# Side-chain swaps in a minibinder against a DUF1488 protein

The target was a DUF1488 family protein from Hyphomicrobiales, and the binder was an 88-residue helical miniprotein. All structures and changes in binding were computed, not measured.

Target sequence: MSLSVLACPPIATPVFLNFRSEVVAPVCFAIVYWEGPGDTLYAFEDRDAFDRQRLCAERHFVHVQQLSAGEAAAWIAAGGKAVLHEVSVGGVAAFGNLKLAPG

Starting design: SLKDEVIKYLREKVKKGGNPGPEFVEEFLEEAKNNGEDEIDALESIAYAIKEVLKEVKRSPNYDEKISDQLPKNVFVVWDLIGELDAQ

Structure prediction before any mutation:
């Protein structure tokens, strides 16, 4: 998307929230195709964690479609299901809803 | 096999309307380790078992959609554990 063509107001950077409505900064976004069409967007705050997950998915022949933050925001704004990959203190991954801040 | 054991466990939980969280991953991994199995091979078997049941849930009208949401999350738990071992 080009700002110069619009001569125009700034395009807002999406602001993502975790399930507790705290601001988060995911660095990687993907739709994972477990069986049939992808129905869930997964977001990661840790690039290394995402890369490990992607390699495992490839080994299991699970297609992973990476998205930009803007594409992820559009997915959520359209009502798409999105979750945030979190690692608890005990090292067990947890997933909560990823939300888009209003405005 | 470990994969078959995990599939049987998950099928039973799903049929009872359960939404199994990732606790079973560590339990089955410990069982496999006690039997002398390689940790990464065991985790791969667990991941394949979860994927198999997820496929069945998505294709069956008898299963609760909530379980289809948790099963993919459980696969990510397995893959996190593999990643930790690969970093060693």
């Amino acid at each position: 998307m080009s700002l110069s063509v619009l001569a125009c107001p700034p395009i807002a950077t999406p602001v993502f929230l975790n399930f507790r409505s705290e601001v988060v900064a995911p660095v990687c976004f993907a739709i994972v195709y477990w069986e049939g069409p992808g129905d869930t967007l997964y977001a990661f705050e840790d690039r290394d964690a995402f890369d490990r997950q992607r390699l495992c998915a490839e080994r299991h022949f699970v297609h992973v479609q990476q998205l930009s933050a803007g594409e992820a925001a559009a997915w959520i704004a359209a009502g798409g299901k999105a979750v945030l990959h979190e690692v608890s203190v005990g090292g067990v991954a947890a997933f909560g809803n990823l939300k888009l801040a209003p405005g | 096999s470990l994969k078959d054991e995990v599939i049987k466990y998950l099928r039973e939980k799903v049929k009872k309307g359960g939404n199994p969280g990732p606790e079973f991953v560590e339990e089955f991994l410990e069982e496999a380790k006690n039997n002398g199995e390689d940790e990464i091979d065991a985790l791969e078997s667990i991941a394949y078992a979860i994927k198999e049941v997820l496929k069945e849930v998505k294709r069956s009208p008898n299963y609760d959609e909530k379980i289809s949401d948790q099963l993919p999350k459980n696969v990510f738990v397995v893959w996190d554990l593999i990643g930790e071992l690969d970093a060693q």

The binder sat against the target mainly through helices 3 and 4. Binder L54, P72, V75, F76 and W79 surrounded target W34, while binder E44, K58 and D69 formed salt bridges with target R59, D39 and K81, respectively. Each candidate carried swaps in the parent sequence, meaning the best binder so far.

## 1. Y48R, P72Y, I82F

Binder Y48 lay against target H60, P72 against target W34, and I82 against target C56. When Y48R, P72Y and I82F were introduced, predicted binding declined. The complex could not be modelled reliably, so contacts offered no explanation.

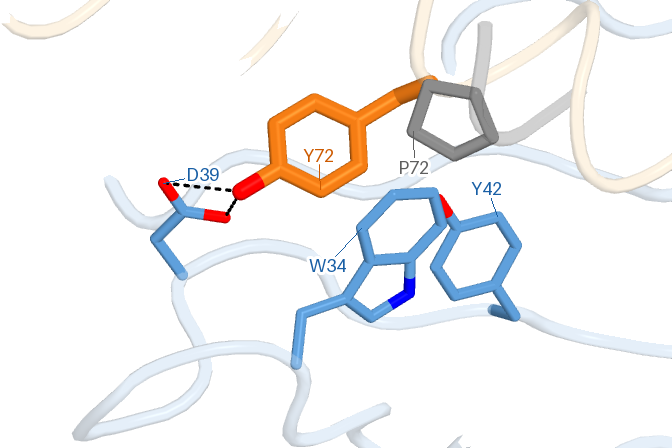
P72Y near target W34, D39 and Y42, with the old side chain gray, the new one orange and target residues blue. Only one of the repeated predictions is pictured each time, with dashes for its possible hydrogen bonds; the discussion ignores those that don't recur across predictions.

## 2. F76T

Binder F76, on helix 4, nestled among target W34, Y42, Q53 and F95. F76T was entered as a predicted regression from the parent sequence. No dependable placement emerged, but small, polar threonine probably could not fill this largely aromatic pocket.

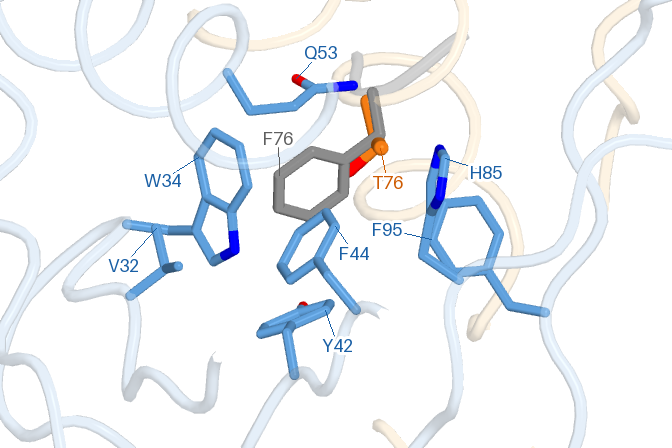
F76T laid onto the parent's pose, among target W34, Y42, Q53 and F95.

## 3. V75W

Binder V75, on helix 4, touched target W34. Carrying V75W, the binder was predicted to bind less readily. Its position was uncertain; a bulky indole may have crowded a space that accommodated valine.

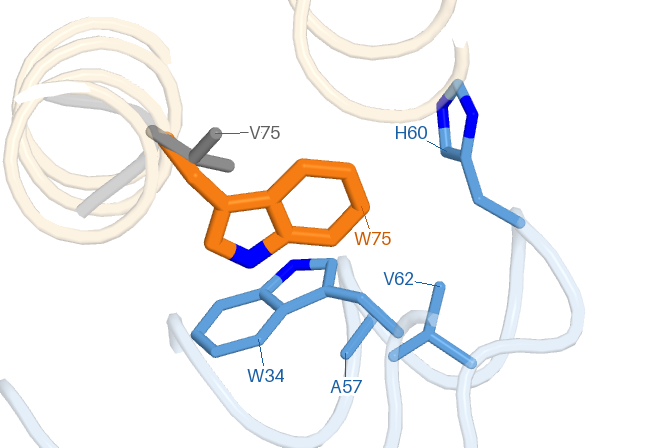
V75W near target W34, A57, H60 and V62.

## 4. K73F, F76N, V77W

On binder helix 4, K73 met target F95, F76 filled the aromatic pocket, and V77 met target A93. With K73F, F76N and V77W, the binder was expected to bind less tightly. No trustworthy arrangement resulted. Losing the F76 ring was a plausible cause, given candidate 2.

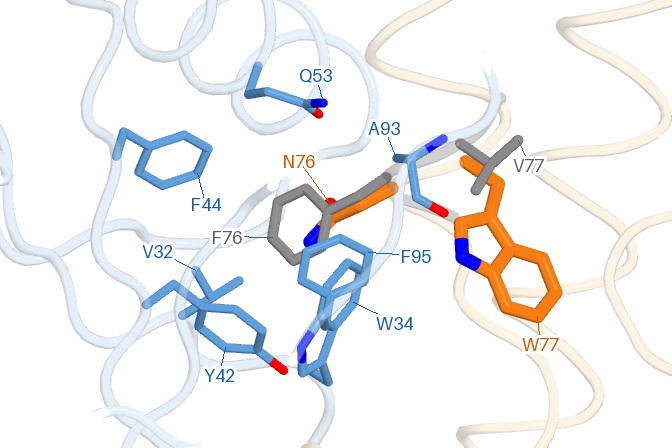
F76N and V77W laid onto the parent's pose, near target W34, Y42, A93 and F95.

## 5. E44H, A47Q, K51E

Binder E44 paired with target R59 and H60, A47 grazed target H60, and K51 met target V62 and the H60 backbone. The E44H, A47Q, K51E mutant was predicted to bind less avidly. Its contacts were unresolved, though removing the acid facing target R59 may have contributed.

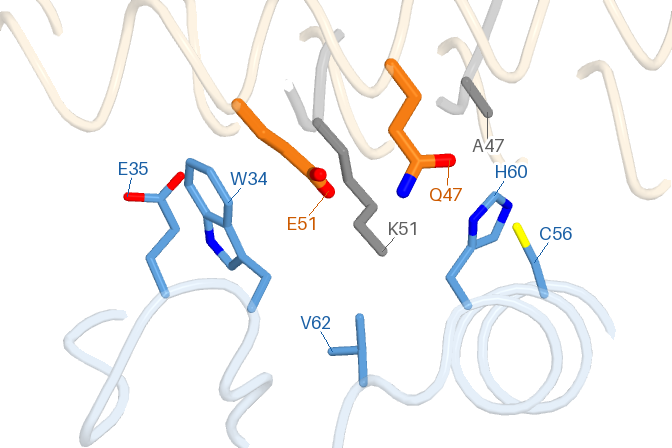
K51E and A47Q near target E35, H60 and V62.

## 6. K51W, W79I, E84Q

Binder K51 reached target H60 and V62, W79 lay between target W34 and the helix bearing Q53, C56, A57 and H60, and E84 skimmed target G91. Under K51W, W79I and E84Q, the modelled interface became weaker. Placement was unreliable; isoleucine perhaps could not replace the broad ring of W79.

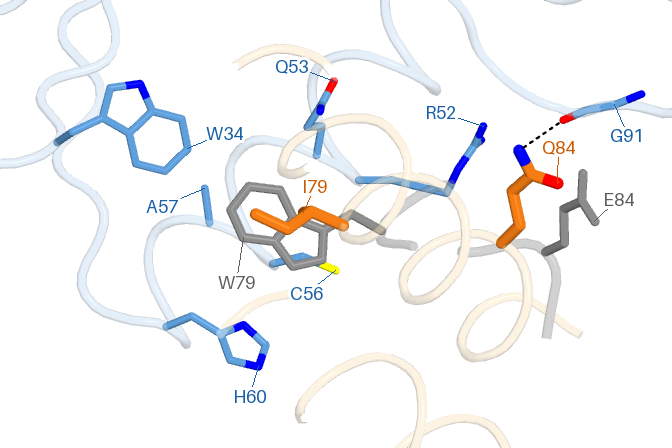
W79I and E84Q near target W34, Q53, C56, H60 and G91.

## 7. L54W

Binder L54, on helix 3, rested against target W34. When L54W was introduced, computed binding declined. No clear binding mode remained. As with V75W, the space beside target W34 may have been too tight for tryptophan.

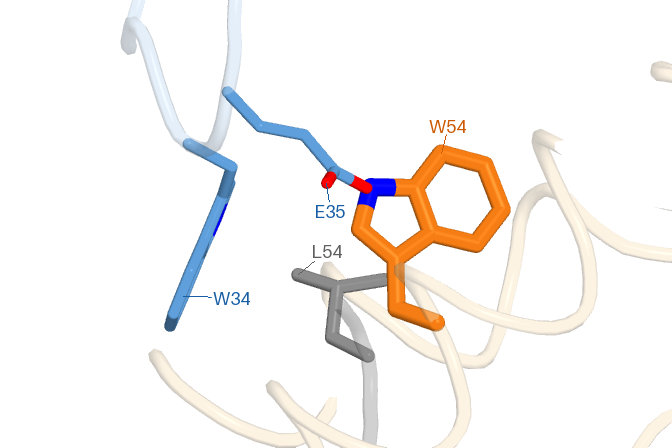
L54W beside target W34 and E35.

## 8. E26Y, E44D, D86E

Binder E26 grazed target V92, E44 engaged target R59 and H60, and D86 had no lasting contact. The entry for E26Y, E44D and D86E was a large predicted improvement, and this became the parent sequence.

Binder D44 kept the salt bridge and hydrogen bond, Y26 brushed target G91 and V92, and E86 just reached target R59. Binder W79 gained a hydrogen bond to target H60, and K58 a contact with target E35. The shorter acid at 44 may have let the helices sit closer, but no swap was isolated.

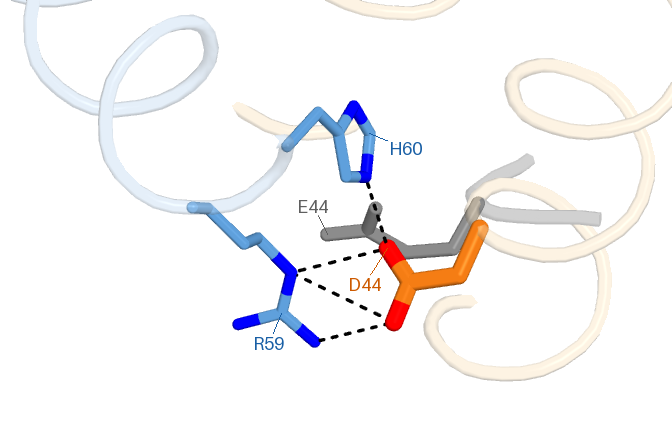
E44D beside target R59 and H60.

## 9. D44W, A47Q, K73A

Binder D44 held target R59 and H60, A47 skimmed target H60, and K73 touched target F95. Bearing D44W, A47Q and K73A, the binder was predicted to bind far less readily. It could not be placed with certainty. Loss of the acid at 44 was again a suspect, but so was A47Q, shared with candidate 5.

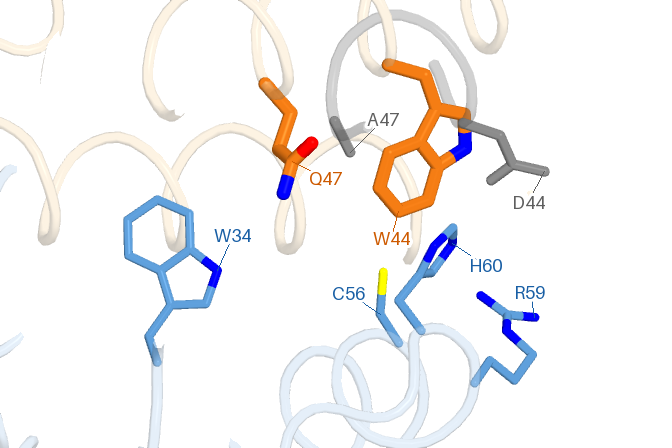
D44W and A47Q near target C56, R59 and H60.

## 10. K51V

Binder K51, on helix 3, hydrogen-bonded to the target H60 backbone and leaned on target V62. With K51V, the binder was expected to bind more tightly, and the swap was carried forward.

Valine lost the hydrogen bond but kept the V62 contact. Binder A47, Y48 and R59 settled against target H60, F61 and E35, respectively. A compact nonpolar group probably suited this hydrophobic spot better than a long, charged one.

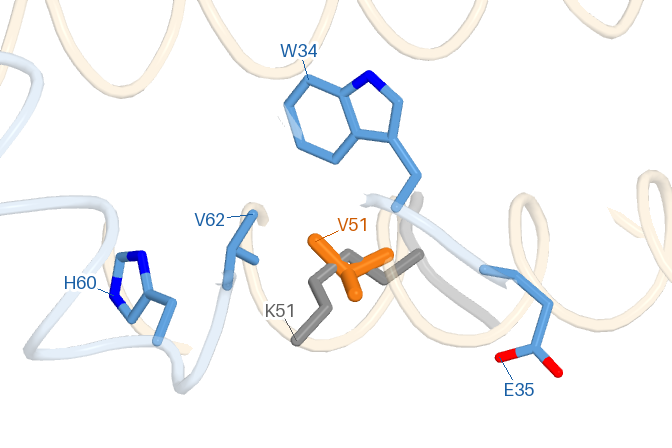
K51V near target W34, H60 and V62.

## 11. Y48F, K55R, D80N

Binder Y48 met target H60, F61 and the R59 backbone, K55 touched target E35, and D80 hydrogen-bonded to target Q53 and H85. The Y48F, K55R, D80N mutant was predicted to bind much like the parent sequence, which was retained.

Binder F48 lost the backbone hydrogen bond, R55 gained a salt bridge with target E35, and N80 turned to target V87 and G91. Binder K58 lost its bridge to target D39. Gains and losses may have cancelled.

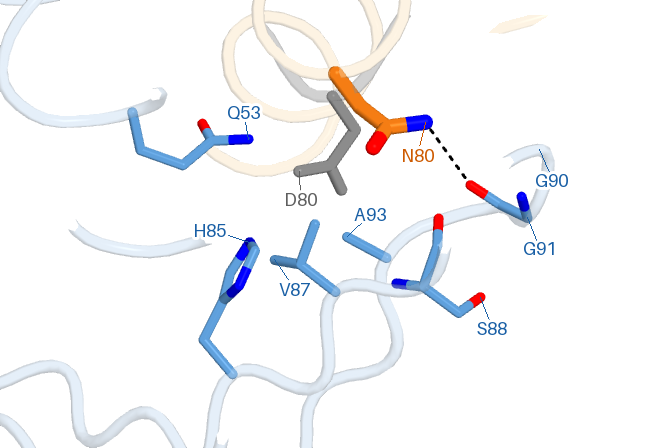
D80N near target Q53, H85, V87 and G91.

## 12. K55F

Binder K55, on helix 3, lay along target E35. Under K55F, the computed interface became weaker. The ring touched target W34 and E35, while binder V77 left target A93. A positive side chain probably suited the acidic E35 better.

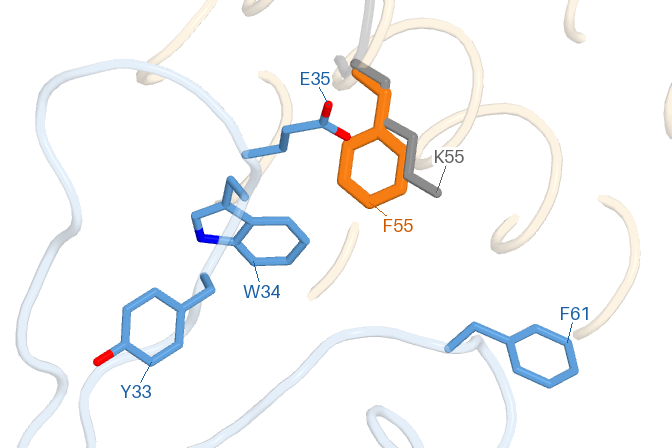
K55F beside target W34 and E35.

## 13. P72Q, V77K, W79F

Binder P72 touched target W34, V77 touched target A93, and W79 spanned target W34 and the target helix, hydrogen-bonding to H60. When P72Q, V77K and W79F were introduced, predicted binding declined.

Binder Q72 hydrogen-bonded to target W34 and Y42, and K77 only skimmed the loop around target A93. Binder F79 lost target W34, V62 and the H60 hydrogen bond. Its smaller ring, lacking the indole NH, may have contributed.

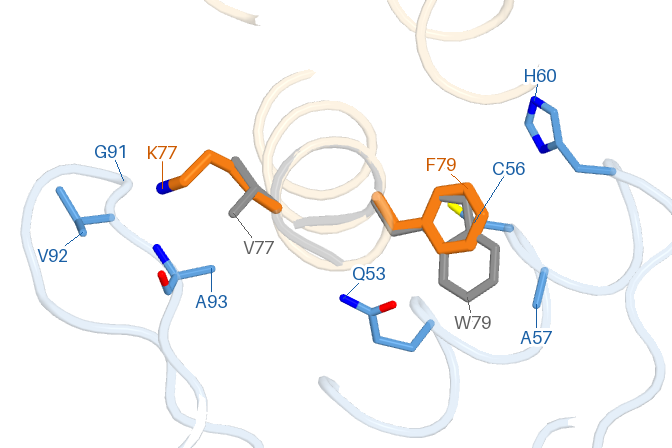
W79F and V77K near target Q53, C56, H60 and A93.

## 14. Y48W

Binder Y48 lay against target H60 and F61 and hydrogen-bonded to the target R59 backbone. Y48W was entered as essentially no predicted change and was not kept. The ring contacts persisted without the hydrogen bond, suggesting that an aromatic face mattered more than the hydroxyl.

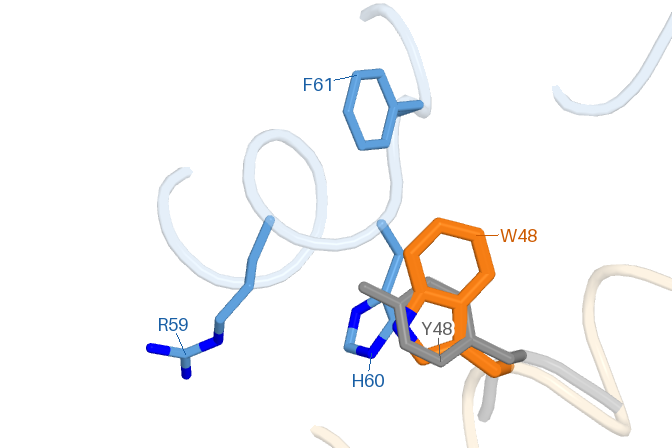
Y48W beside target R59, H60 and F61.

## 15. K58R, L81G, E84D

Binder K58 touched target W34 and E35 and bridged to D39, while binder L81 and E84 grazed the loop around target G91. Given K58R, L81G and E84D, the binder was predicted to bind far less readily. No reliable contacts were available to explain this, though glycine may have destabilized helix 4.

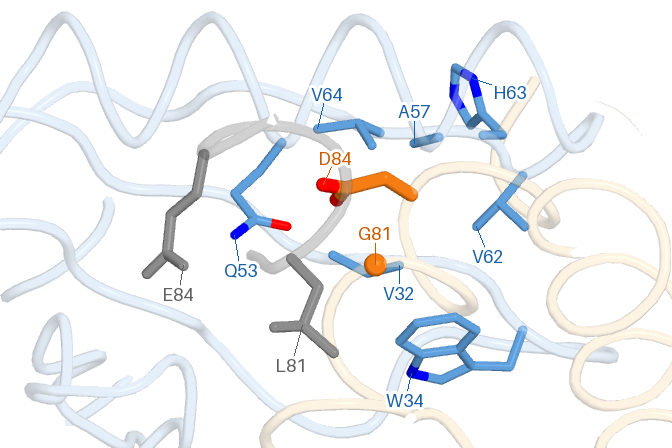
E84D and L81G laid onto the parent's pose, with target W34, Q53, A57 and V62.

## 16. D80V, L81N, E84S

Binder D80 hydrogen-bonded to target Q53 and H85, while binder L81 and E84 brushed the target G91 loop. With D80V, L81N and E84S, the binder was expected to bind far less tightly.

The binder shifted: its V80 made only glancing contacts, N81 and S84 held none, and Y48 lost target R59 and F61. Valine's inability to replace the D80 hydrogen bonds was one possible cause.

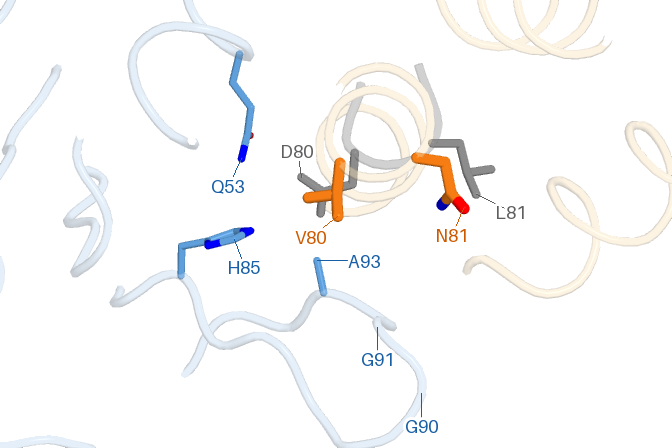
D80V and L81N near target Q53, H85, G90 and G91.

## 17. V77Q

Binder V77, on helix 4, rested on target A93. The V77Q mutant was predicted to bind about as well as the parent sequence and was set aside. Glutamine only grazed target V92 and A93, while binder P22 gained contact with V92. The valine contact apparently contributed little.

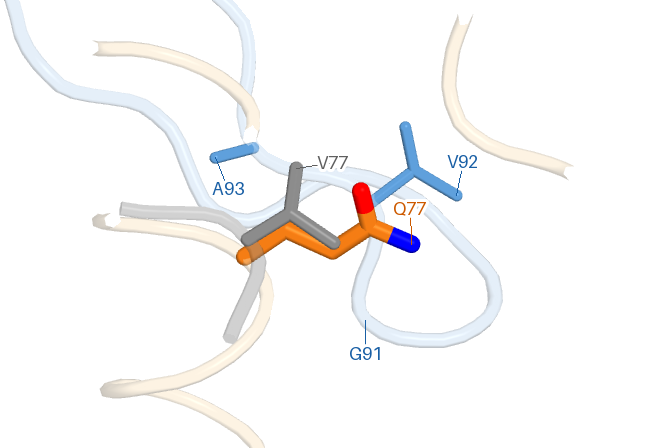
V77Q beside target G91, V92 and A93.

## 18. L54F, F76D, E86I

Binder L54 touched target W34, F76 occupied the aromatic pocket, and E86 bridged to target R59. Under L54F, F76D and E86I, the predicted interface became far weaker.

Binder F54 still met target W34, but D76 made only a hydrogen bond to target Q53, and I86 lost the salt bridge. Replacing the pocket's ring with a charge was probably costly, consistent with candidate 2.

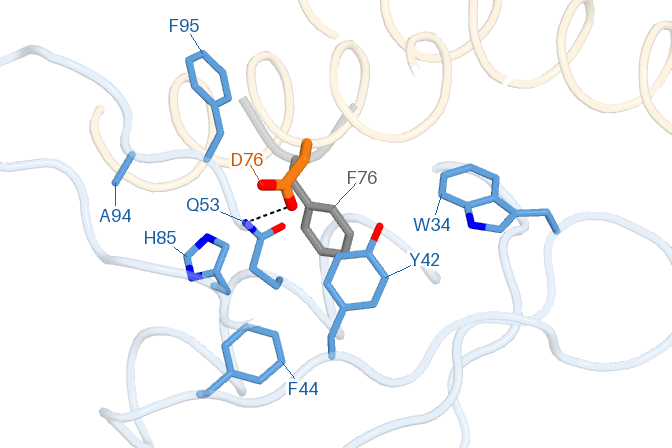
F76D among target W34, Y42, F44, Q53 and H85.

## 19. P22E, V51L, E84L

Binder P22 had no persistent contact, V51 touched target V62, and E84 skimmed target S88 and G91. When P22E, V51L and E84L were introduced, predicted binding improved, and the swaps were kept.

Binder L51 reached target W34 as well as V62, E22 brushed target S88 and G91, and L84 had no stable partner. Binder Y26 settled onto target G90, while K58 lost target W34 and V77 lost target A93. Leucine's longer reach plausibly helped, though it was not tested alone.

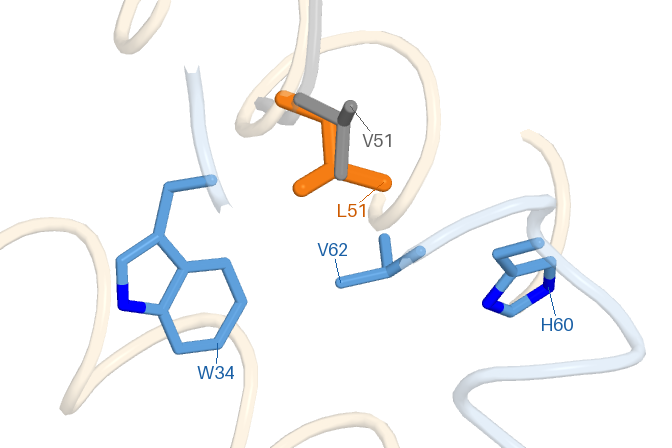
V51L near target W34, H60 and V62.

## The final design and what the target favored

Candidate 19 was the best overall and was predicted to bind far better than the start. It carried P22E, E26Y, E44D, K51L, E84L and D86E, and its interface was modelled with confidence.

Final sequence: SLKDEVIKYLREKVKKGGNPGEEFVYEFLEEAKNNGEDEIDALDSIAYAILEVLKEVKRSPNYDEKISDQLPKNVFVVWDLIGLLEAQ

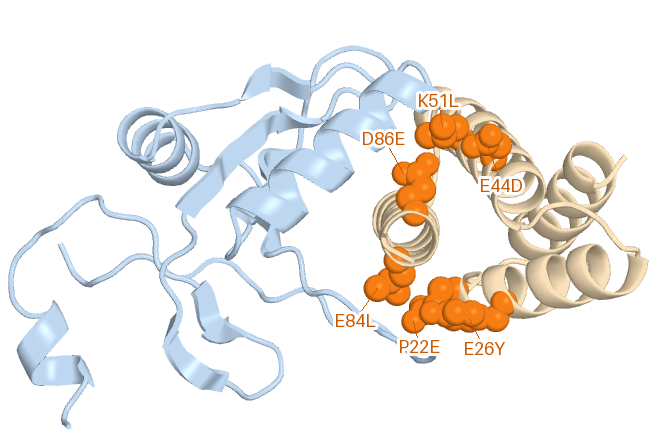
The final complex, with the target pale blue, the binder pale orange and side chains differing from the start as orange spheres.

The predictions favored a snug hydrophobic collar around target W34. On the binder, this meant phenylalanine at 76 for the aromatic pocket, tryptophan at 79 to span target W34 and H60, a medium aliphatic residue at 51, and retention of L54, P72 and V75.

Around that core, they favored binder aspartate at 44 facing target R59 and H60, an aromatic ring at 48, positive residues at 55 and 58 near target E35 and D39, and a hydrogen-bonding side chain at 80. Support for positions 44, 58, 72, 79 and 80 came only from contacts and combined swaps. Binder position 77 tolerated glutamine.

The predictions disfavored tryptophan at binder 54 or 75, small polar or charged residues at 76, and phenylalanine at 55.